# Designing a minibinder for a DUF433 domain protein

The target is a DUF433 domain-containing protein from Nitrospirota.

Target sequence: MKSDWRNFIAVDSAYHPAKASIRNKDIPVETVLEELARSGSIRGVRSRFPQLNTAEIRACLAYAAELVKENILPLSAYIDSRFMRYMVS

Starting binder sequence: MSKKEIKAIYEELYDLKNEIQSLLIEIVRRNLVSERFRRLKREFDEVIEEIFDFFDDIVEGKIDEKEIKRRHRIAVRKLKRIARKLRRIIEEA

Modelled complex:
């Protein structure tokens, strides 16, 4: 049974870009996804963050999947290395 | 045009881009994705590509101060228009 990620993820749009975190636990979604990528399993994430349950971890994936679907993923800065060198030269 | 002035232009456009990304995420959070939203997203993506090209042209020395100011004004106007329309989606919900 899939839960709606909106029940588990808080988004604070006062930040630019918006900050997404586990509701009432202040753990960033990106932190959970980075750990999932590192450990390769929900069990690994829960070992590192024992306060998180499986539904919350799955909600991070669902949130990210919806952003990918809408192509909203954070873009890298406009700056490439050439512009940075231009600014310091 | 001074490098300080170019840096200010960059920072202004970067802040507007981040503001719009927050609006996009808020609309998704509120479950308000629509054809109107997706059209504005495509417009935003097009402006982002224009901004990349703009800074490439600055770095390569292809455009003078008059053209830099012109493209700066256009980019700011387009981003502010997109932001207003995205806010309207949230307001009308």
């Amino acid at each position: 049974m899939k839960s709606d990620w909106r029940n588990f993820i808080a988004v604070d749009s006062a930040y630019h870009p918006a900050k997404a975190s586990i509701r009432n636990k202040d753990i960033p979604v990106e932190t959970v996804l980075e750990e999932l990528a590192r450990s390769g399993s929900i069990r690994g994430v829960r070992s590192r963050f024992p306060q998180l349950n499986t539904a919350e971890i799955r909600a991070c994936l669902a949130y990210a999947a919806e952003l990918v679907k809408e192509n909203i993923l954070p873009l890298s800065a406009y700056i490439d290395s050439r512009f940075m060198r231009y600014m310091v030269s | 045009m001074s490098k300080k002035e170019i840096k200010a232009i960059y920072e202004e456009l970067y802040d507007l881009k981040n503001e719009i990304q927050s609006l996009l995420i808020e609309i998704v959070r509120r479950n308000l994705v629509s054809e109107r939203f997706r059209r504005l997203k495509r417009e935003f993506d097009e402006v982002i590509e224009e901004i990349f090209d703009f800074f490439d042209d600055i770095v390569e020395g292809k455009i003078d101060e008059k053209e830099i100011k012109r493209r700066h004004r256009i980019a700011v106007r387009k981003l502010k228009r997109i932001a207003r329309k995205l806010r309207r989606i949230i307001e009308e919900a």

All structures and binding effects described here are computed, not measured.

## The first helix and its contacts

What does R29Y do at the end of the binder's first helix? R29 rests against target W5 and V11 and makes a backbone hydrogen bond with target R6.

Result: The variant comes out ahead in the prediction and becomes the current lead. Y29 keeps those contacts, lies against target R6, and adds hydrogen bonds to target R23 and the I9 backbone. A neutral ring with a hydroxyl probably suits this arginine-flanked site better than another positive charge.

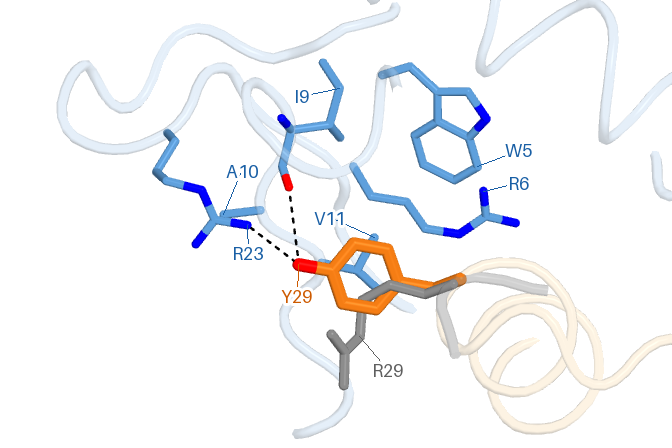
R29Y among target W5, R6, I9, V11 and R23, with the old side chain gray, the new one orange and target residues blue. These views use one predicted model apiece and draw its polar contacts as dashes; only those that persist from model to model count as bonds in the text.

How does E11Y+K17F fare? In the current lead, neither of these first-helix residues touches the target steadily.

Result: The modelled interaction gets stronger, and both substitutions are carried forward. Y11 reaches target M87, and F17 meets target L75. Covering nonpolar surface with aromatic rings is a plausible benefit, though neither substitution can be credited alone.

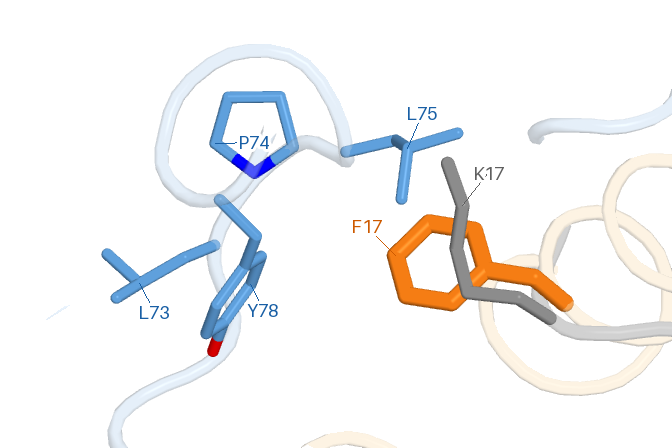
K17F with target L73, P74, L75 and Y78.

## Across both helices

What happens with V28D+F52G? Binder V28 makes a backbone hydrogen bond with target R6, while F52, on the second helix, lies against target L75 and Y78.

Result: This variant falls far behind in the prediction and is dropped. D28 forms a salt bridge with target R6 but sits near the like charges of E66 and E70. G52 only grazes target Y78. Repulsion, lost packing and glycine's tendency to loosen helices could all contribute.

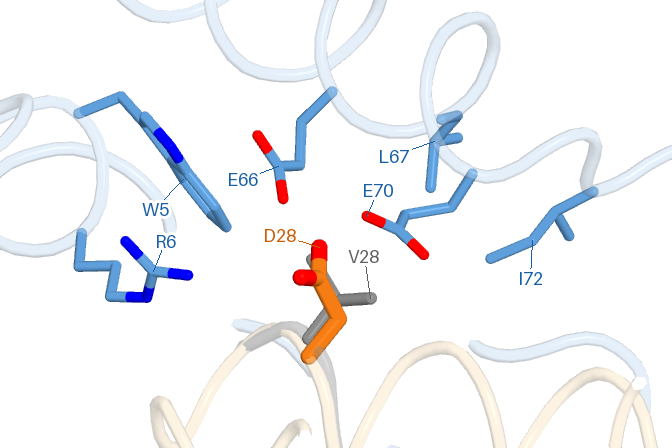
V28D with target R6, E66, L67, E70 and I72.

Does D15F change anything? Binder D15, on the first helix, has no steady partner on the target.

Result: Predicted binding is about the same, so D15 stays. F15 finds no partner either, and a few contacts elsewhere fade. An aromatic ring seems to offer little without a surface to cover.

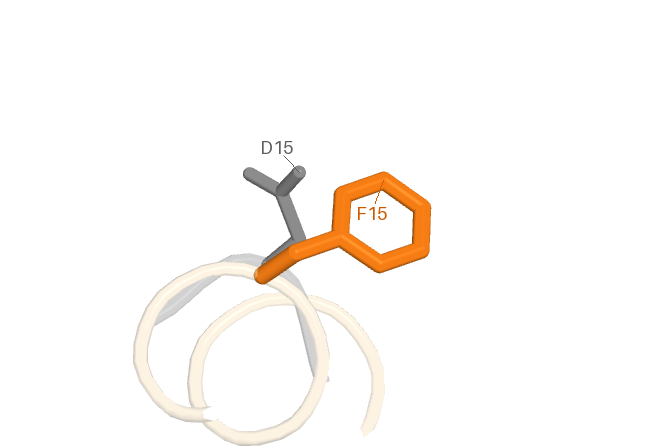
D15F, with no target residue close enough to be drawn.

## The binder's N-terminal end

What is the effect of K7H? Binder K7 lies against target M87 and hydrogen-bonds to its backbone.

Result: The prediction is essentially level, and the current lead stands. H7 still touches target M87 without the hydrogen bond, while binder Y10 and Y11 lose contact with that methionine. These contacts appear to matter little.

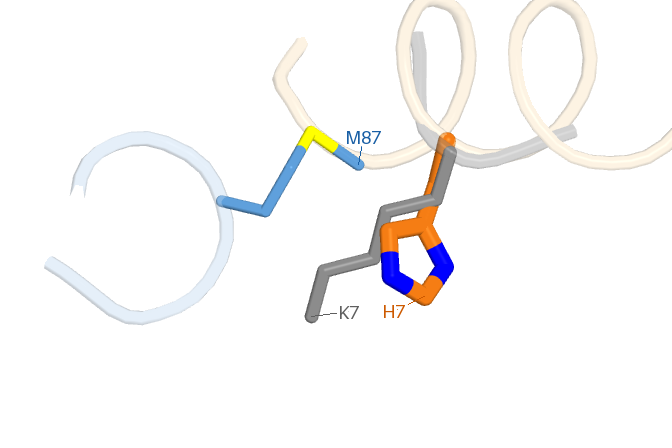
K7H beside target M87.

How does K7I compare? It replaces the same binder lysine, bonded to the target M87 backbone, with a branched hydrocarbon.

Result: The modelled interaction again holds steady, and K7 is retained. I7 keeps the contact with target M87 but cannot form the side-chain hydrogen bond. Position 7 seems tolerant of quite different chemistry.

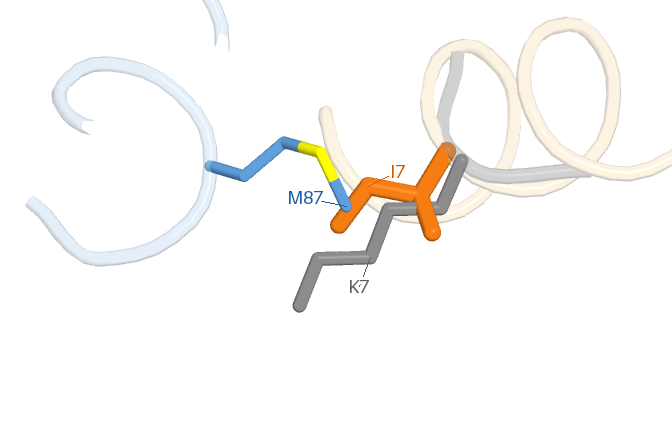
K7I beside target M87.

## Charged and nonpolar surfaces along the helices

What follows from D45N+D56H on the second helix? Binder D45 only brushes target N71 and Y78. D56 forms a salt bridge with target R82, close to the like charge of target D80.

Result: The pair is expected to hurt and is not kept. N45 just reaches target Y78, and H56 has only faint contact with D80 and R82. Losing the salt bridge may outweigh any relief from repulsion, but the two substitutions are not separated.

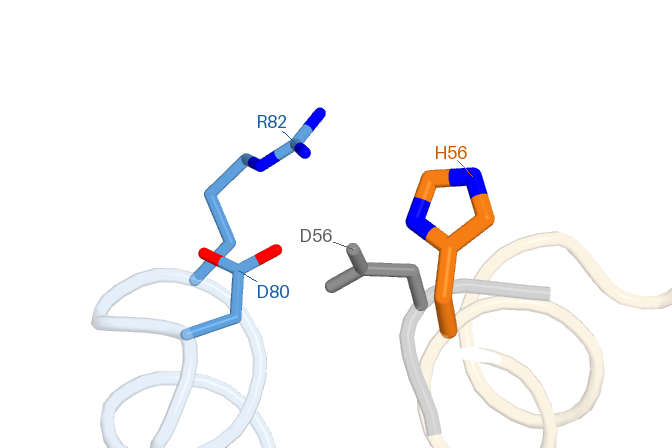
D56H near target D80 and R82.

Does side-chain shape matter in I25L? Binder I25, on the first helix, nestles against target V11, A18 and Y63.

Result: The modelled interaction gets weaker, so I25 remains. L25 trades those partners for target L67, and binder N18, S22 and L24 each lose a packing contact. The two side chains are equal in size, so isoleucine's branching near the backbone probably fits this hollow better.

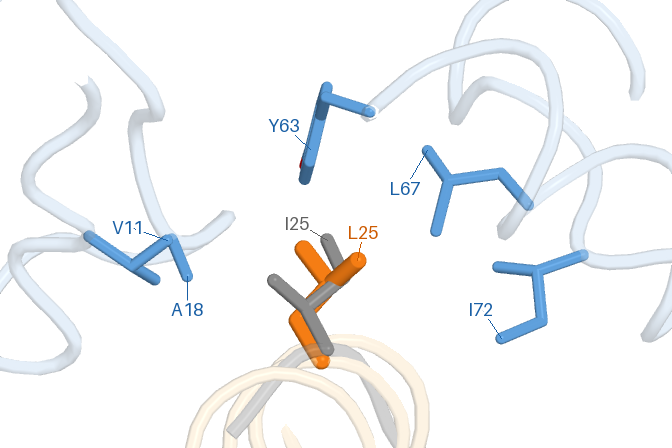
I25L among target V11, A18, Y63, L67 and I72.

What about Y11F+N18S? Binder Y11 touches target M87, and N18 rests on H16 and P17 in a target loop.

Result: The variant finishes roughly even in the prediction and is not adopted. F11 has no steady contact, and S18 retains only target H16. Neither the tyrosine hydroxyl nor the asparagine amide looks essential here, although opposing effects could cancel.

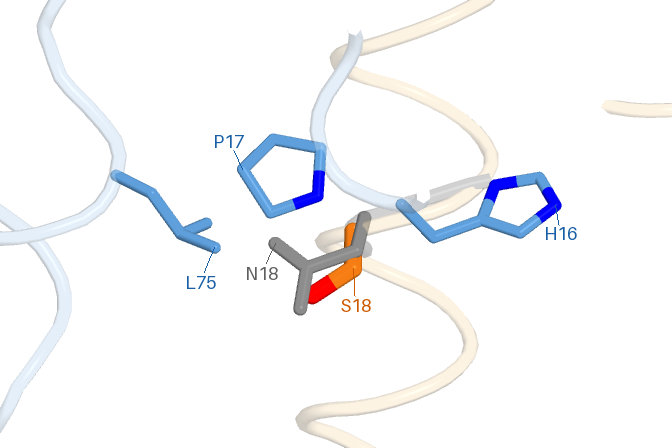
N18S with target H16, P17 and L75.

How does a larger ring behave in F52W? Binder F52 lies against L75 and Y78 on the target's C-terminal helix.

Result: No clear change in binding is predicted, and F52 stays. W52 keeps target Y78, gives up L75 and reaches I79 and D80. There seems to be room for tryptophan, but the new contacts bring no net gain.

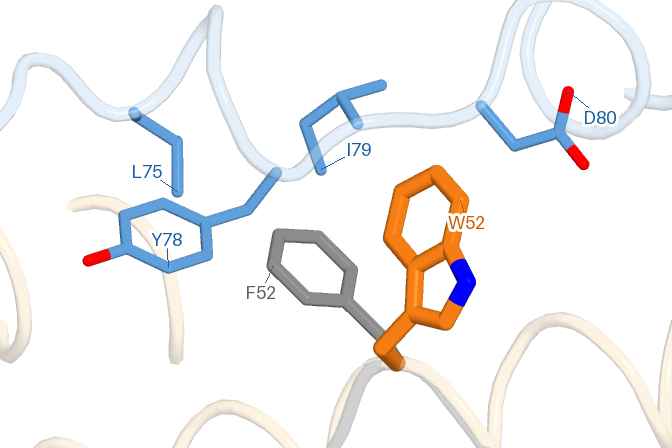
F52W with target L75, Y78, I79 and D80.

What do the charge reversals K3E+D45K do? Binder K3 leans on target Y86 and hydrogen-bonds to S89. D45 has only glancing contact with target N71 and Y78.

Result: The variant comes out far ahead in the prediction and becomes the current lead. E3 has no steady contact, while K45 lies against target L75. Elsewhere, binder Y10 gains target Y86, Y11 gains F83, and Y14 hydrogen-bonds to D80, as several earlier contacts with target M87 and L75 disappear.

Binder F52 now meets target I79, R82, F83 and Y86. The target's C-terminal helix seems to settle differently against the binder, which may explain the gain. The contacts do not reveal which substitution causes this shift.

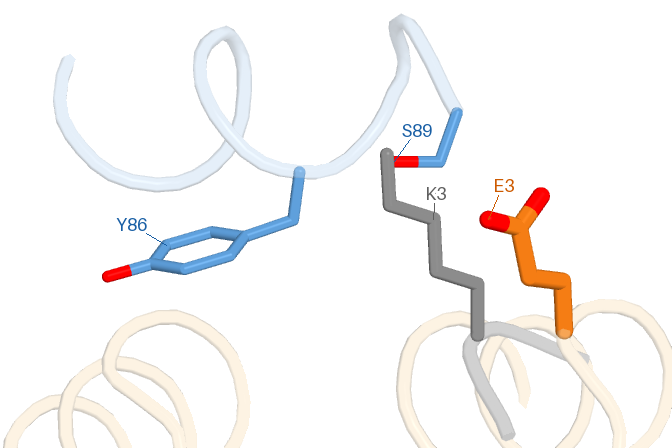
K3E with target Y86 and S89.

## The target's loop and C-terminal helix

What does S22Y do beside the target loop? Binder S22 hydrogen-bonds to the backbone of target Y15 and A18 and sits against P17 and A18.

Result: The modelled interaction gets much weaker, and S22 is kept. Y22 touches target H16 and P17 and hydrogen-bonds to H16, but the backbone bonds vanish. Binder E26 also loses its hold on target S13. The ring is probably too bulky to let the loop approach as it does with serine.

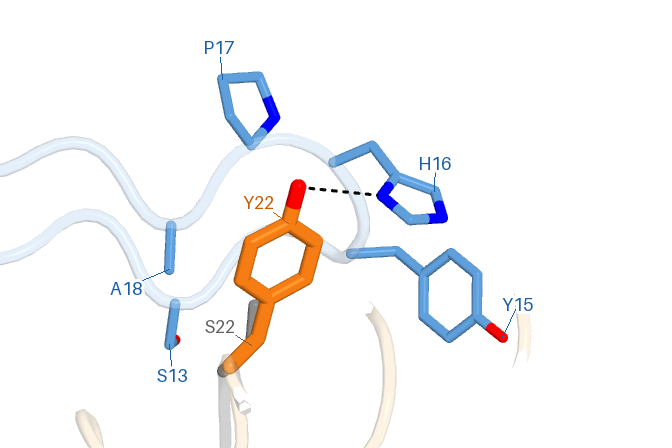
S22Y at the target loop containing S13, Y15, H16, P17 and A18.

How does E19I+F52Y perform? Binder E19 touches target H16, and F52 is set among target I79, R82, F83 and Y86.

Result: The pair is expected to hurt a great deal and is discarded. I19 still touches target H16. Y52 keeps target I79 and R82 and gains Y78, but loses F83 and Y86. Binder Y10, Y11 and Y14 also lose contacts with that helix. The added hydroxyl may disturb the aromatic cluster, though E19I could share the responsibility.

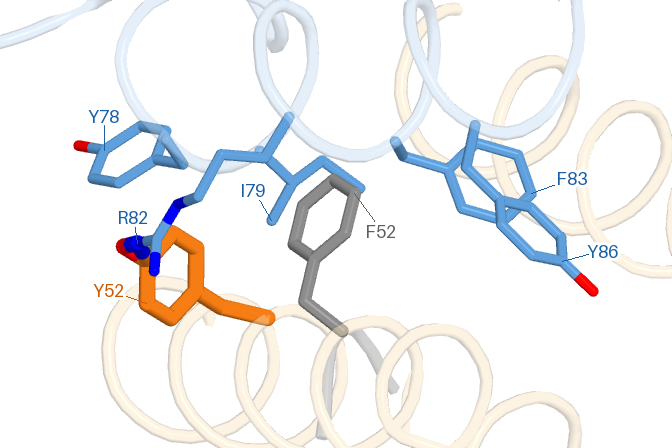
F52Y with target Y78, I79, R82, F83 and Y86.

What happens when I48E puts a charge on the second helix? Binder I48 sits against target L75 and I79.

Result: The prediction places this variant far behind, so I48 stays. E48 only skims target L75, Y78 and I79, and binder Y11, Q21 and I25 lose contacts too. A carboxylate is costly to remove from water, and this nonpolar patch likely offers nothing in return.

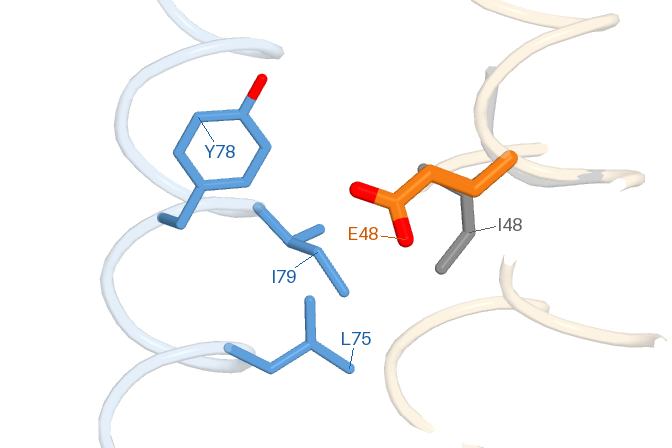
I48E facing target L75, Y78 and I79.

What comes of Y14W+Y29R? Binder Y14 contacts target I79 and F83 and hydrogen-bonds to D80. Y29 rests on target W5, R6 and V11, with hydrogen bonds to R23 and the backbone at R6 and I9.

Result: Predicted binding gets weaker, and both tyrosines are retained. W14 touches target I79, D80 and F83 without the hydrogen bond. R29 loses the bonds to target I9 and R23 and the packing against R6. The earlier R29Y variant suggests that this reversal accounts for at least part of the loss, leaving the effect of Y14W uncertain.

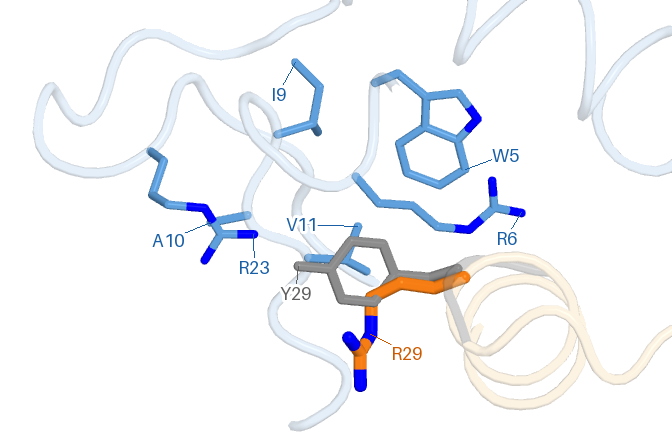
Y29R among target W5, R6, I9, V11 and R23.

How does a long, flexible side chain fare in S22R? It replaces the binder serine that tucks against target P17 and A18 and bonds to the Y15 and A18 backbone.

Result: The variant comes out behind in the prediction and is set aside. R22 touches only target H16, and binder N18, E19 and I25 also lose contacts. As with tyrosine, a large side chain appears unable to reproduce serine's close fit to the loop backbone.

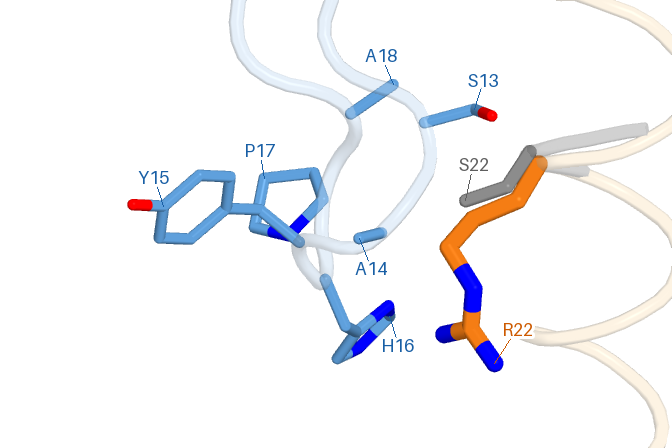
S22R at the target loop containing S13, Y15, H16, P17 and A18.

## What this target wants from a binder

The best design overall carries K3E+E11Y+K17F+R29Y+D45K. It comes out far ahead of the starting binder in the prediction, with a confidently modelled interface.

Final binder sequence: MSEKEIKAIYYELYDLFNEIQSLLIEIVYRNLVSERFRRLKREFKEVIEEIFDFFDDIVEGKIDEKEIKRRHRIAVRKLKRIARKLRRIIEEA

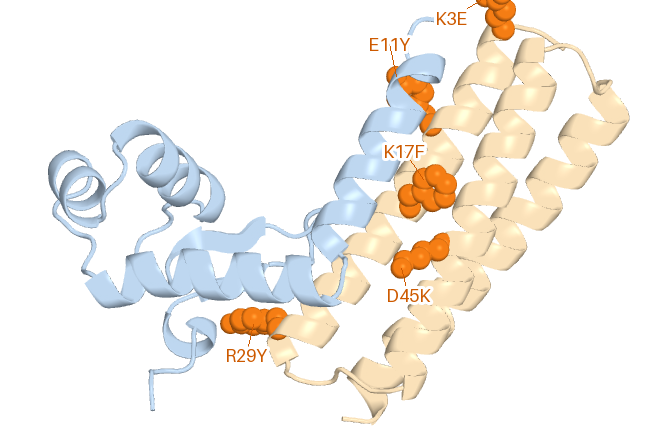
The final complex, with the target pale blue, the binder pale orange and side chains that differ from the start as orange spheres.

Toward the target's N-terminal region, the predictions favor tyrosine at binder position 29, combining ring packing with hydrogen bonds to target I9 and R23. They favor isoleucine at 25 and a small hydrogen-bonding serine at 22, against the loop backbone. Each preference rests on single substitutions.

Along the target's C-terminal helix, they favor a nonpolar side chain at binder position 48, facing target L75 and I79. Binder Y10, Y11, Y14, F17, F52 and F55 form the surrounding aromatic surface, covering target I79, F83 and Y86, though their individual contributions are less certain. At the edges, binder D56 pairs with target R82 and R85, and binder R38 and K41 with target E70. E3 and K45 are favored as a pair, while positions 7 and 15 tolerate the substitutions tried.

The predictions argue against bulk at binder position 22, leucine at 25, arginine at 29 and an acidic side chain at 48. Evidence from paired substitutions also suggests caution with aspartate at 28, near target E66 and E70, with glycine or tyrosine at 52, and with removing the salt bridge at 56.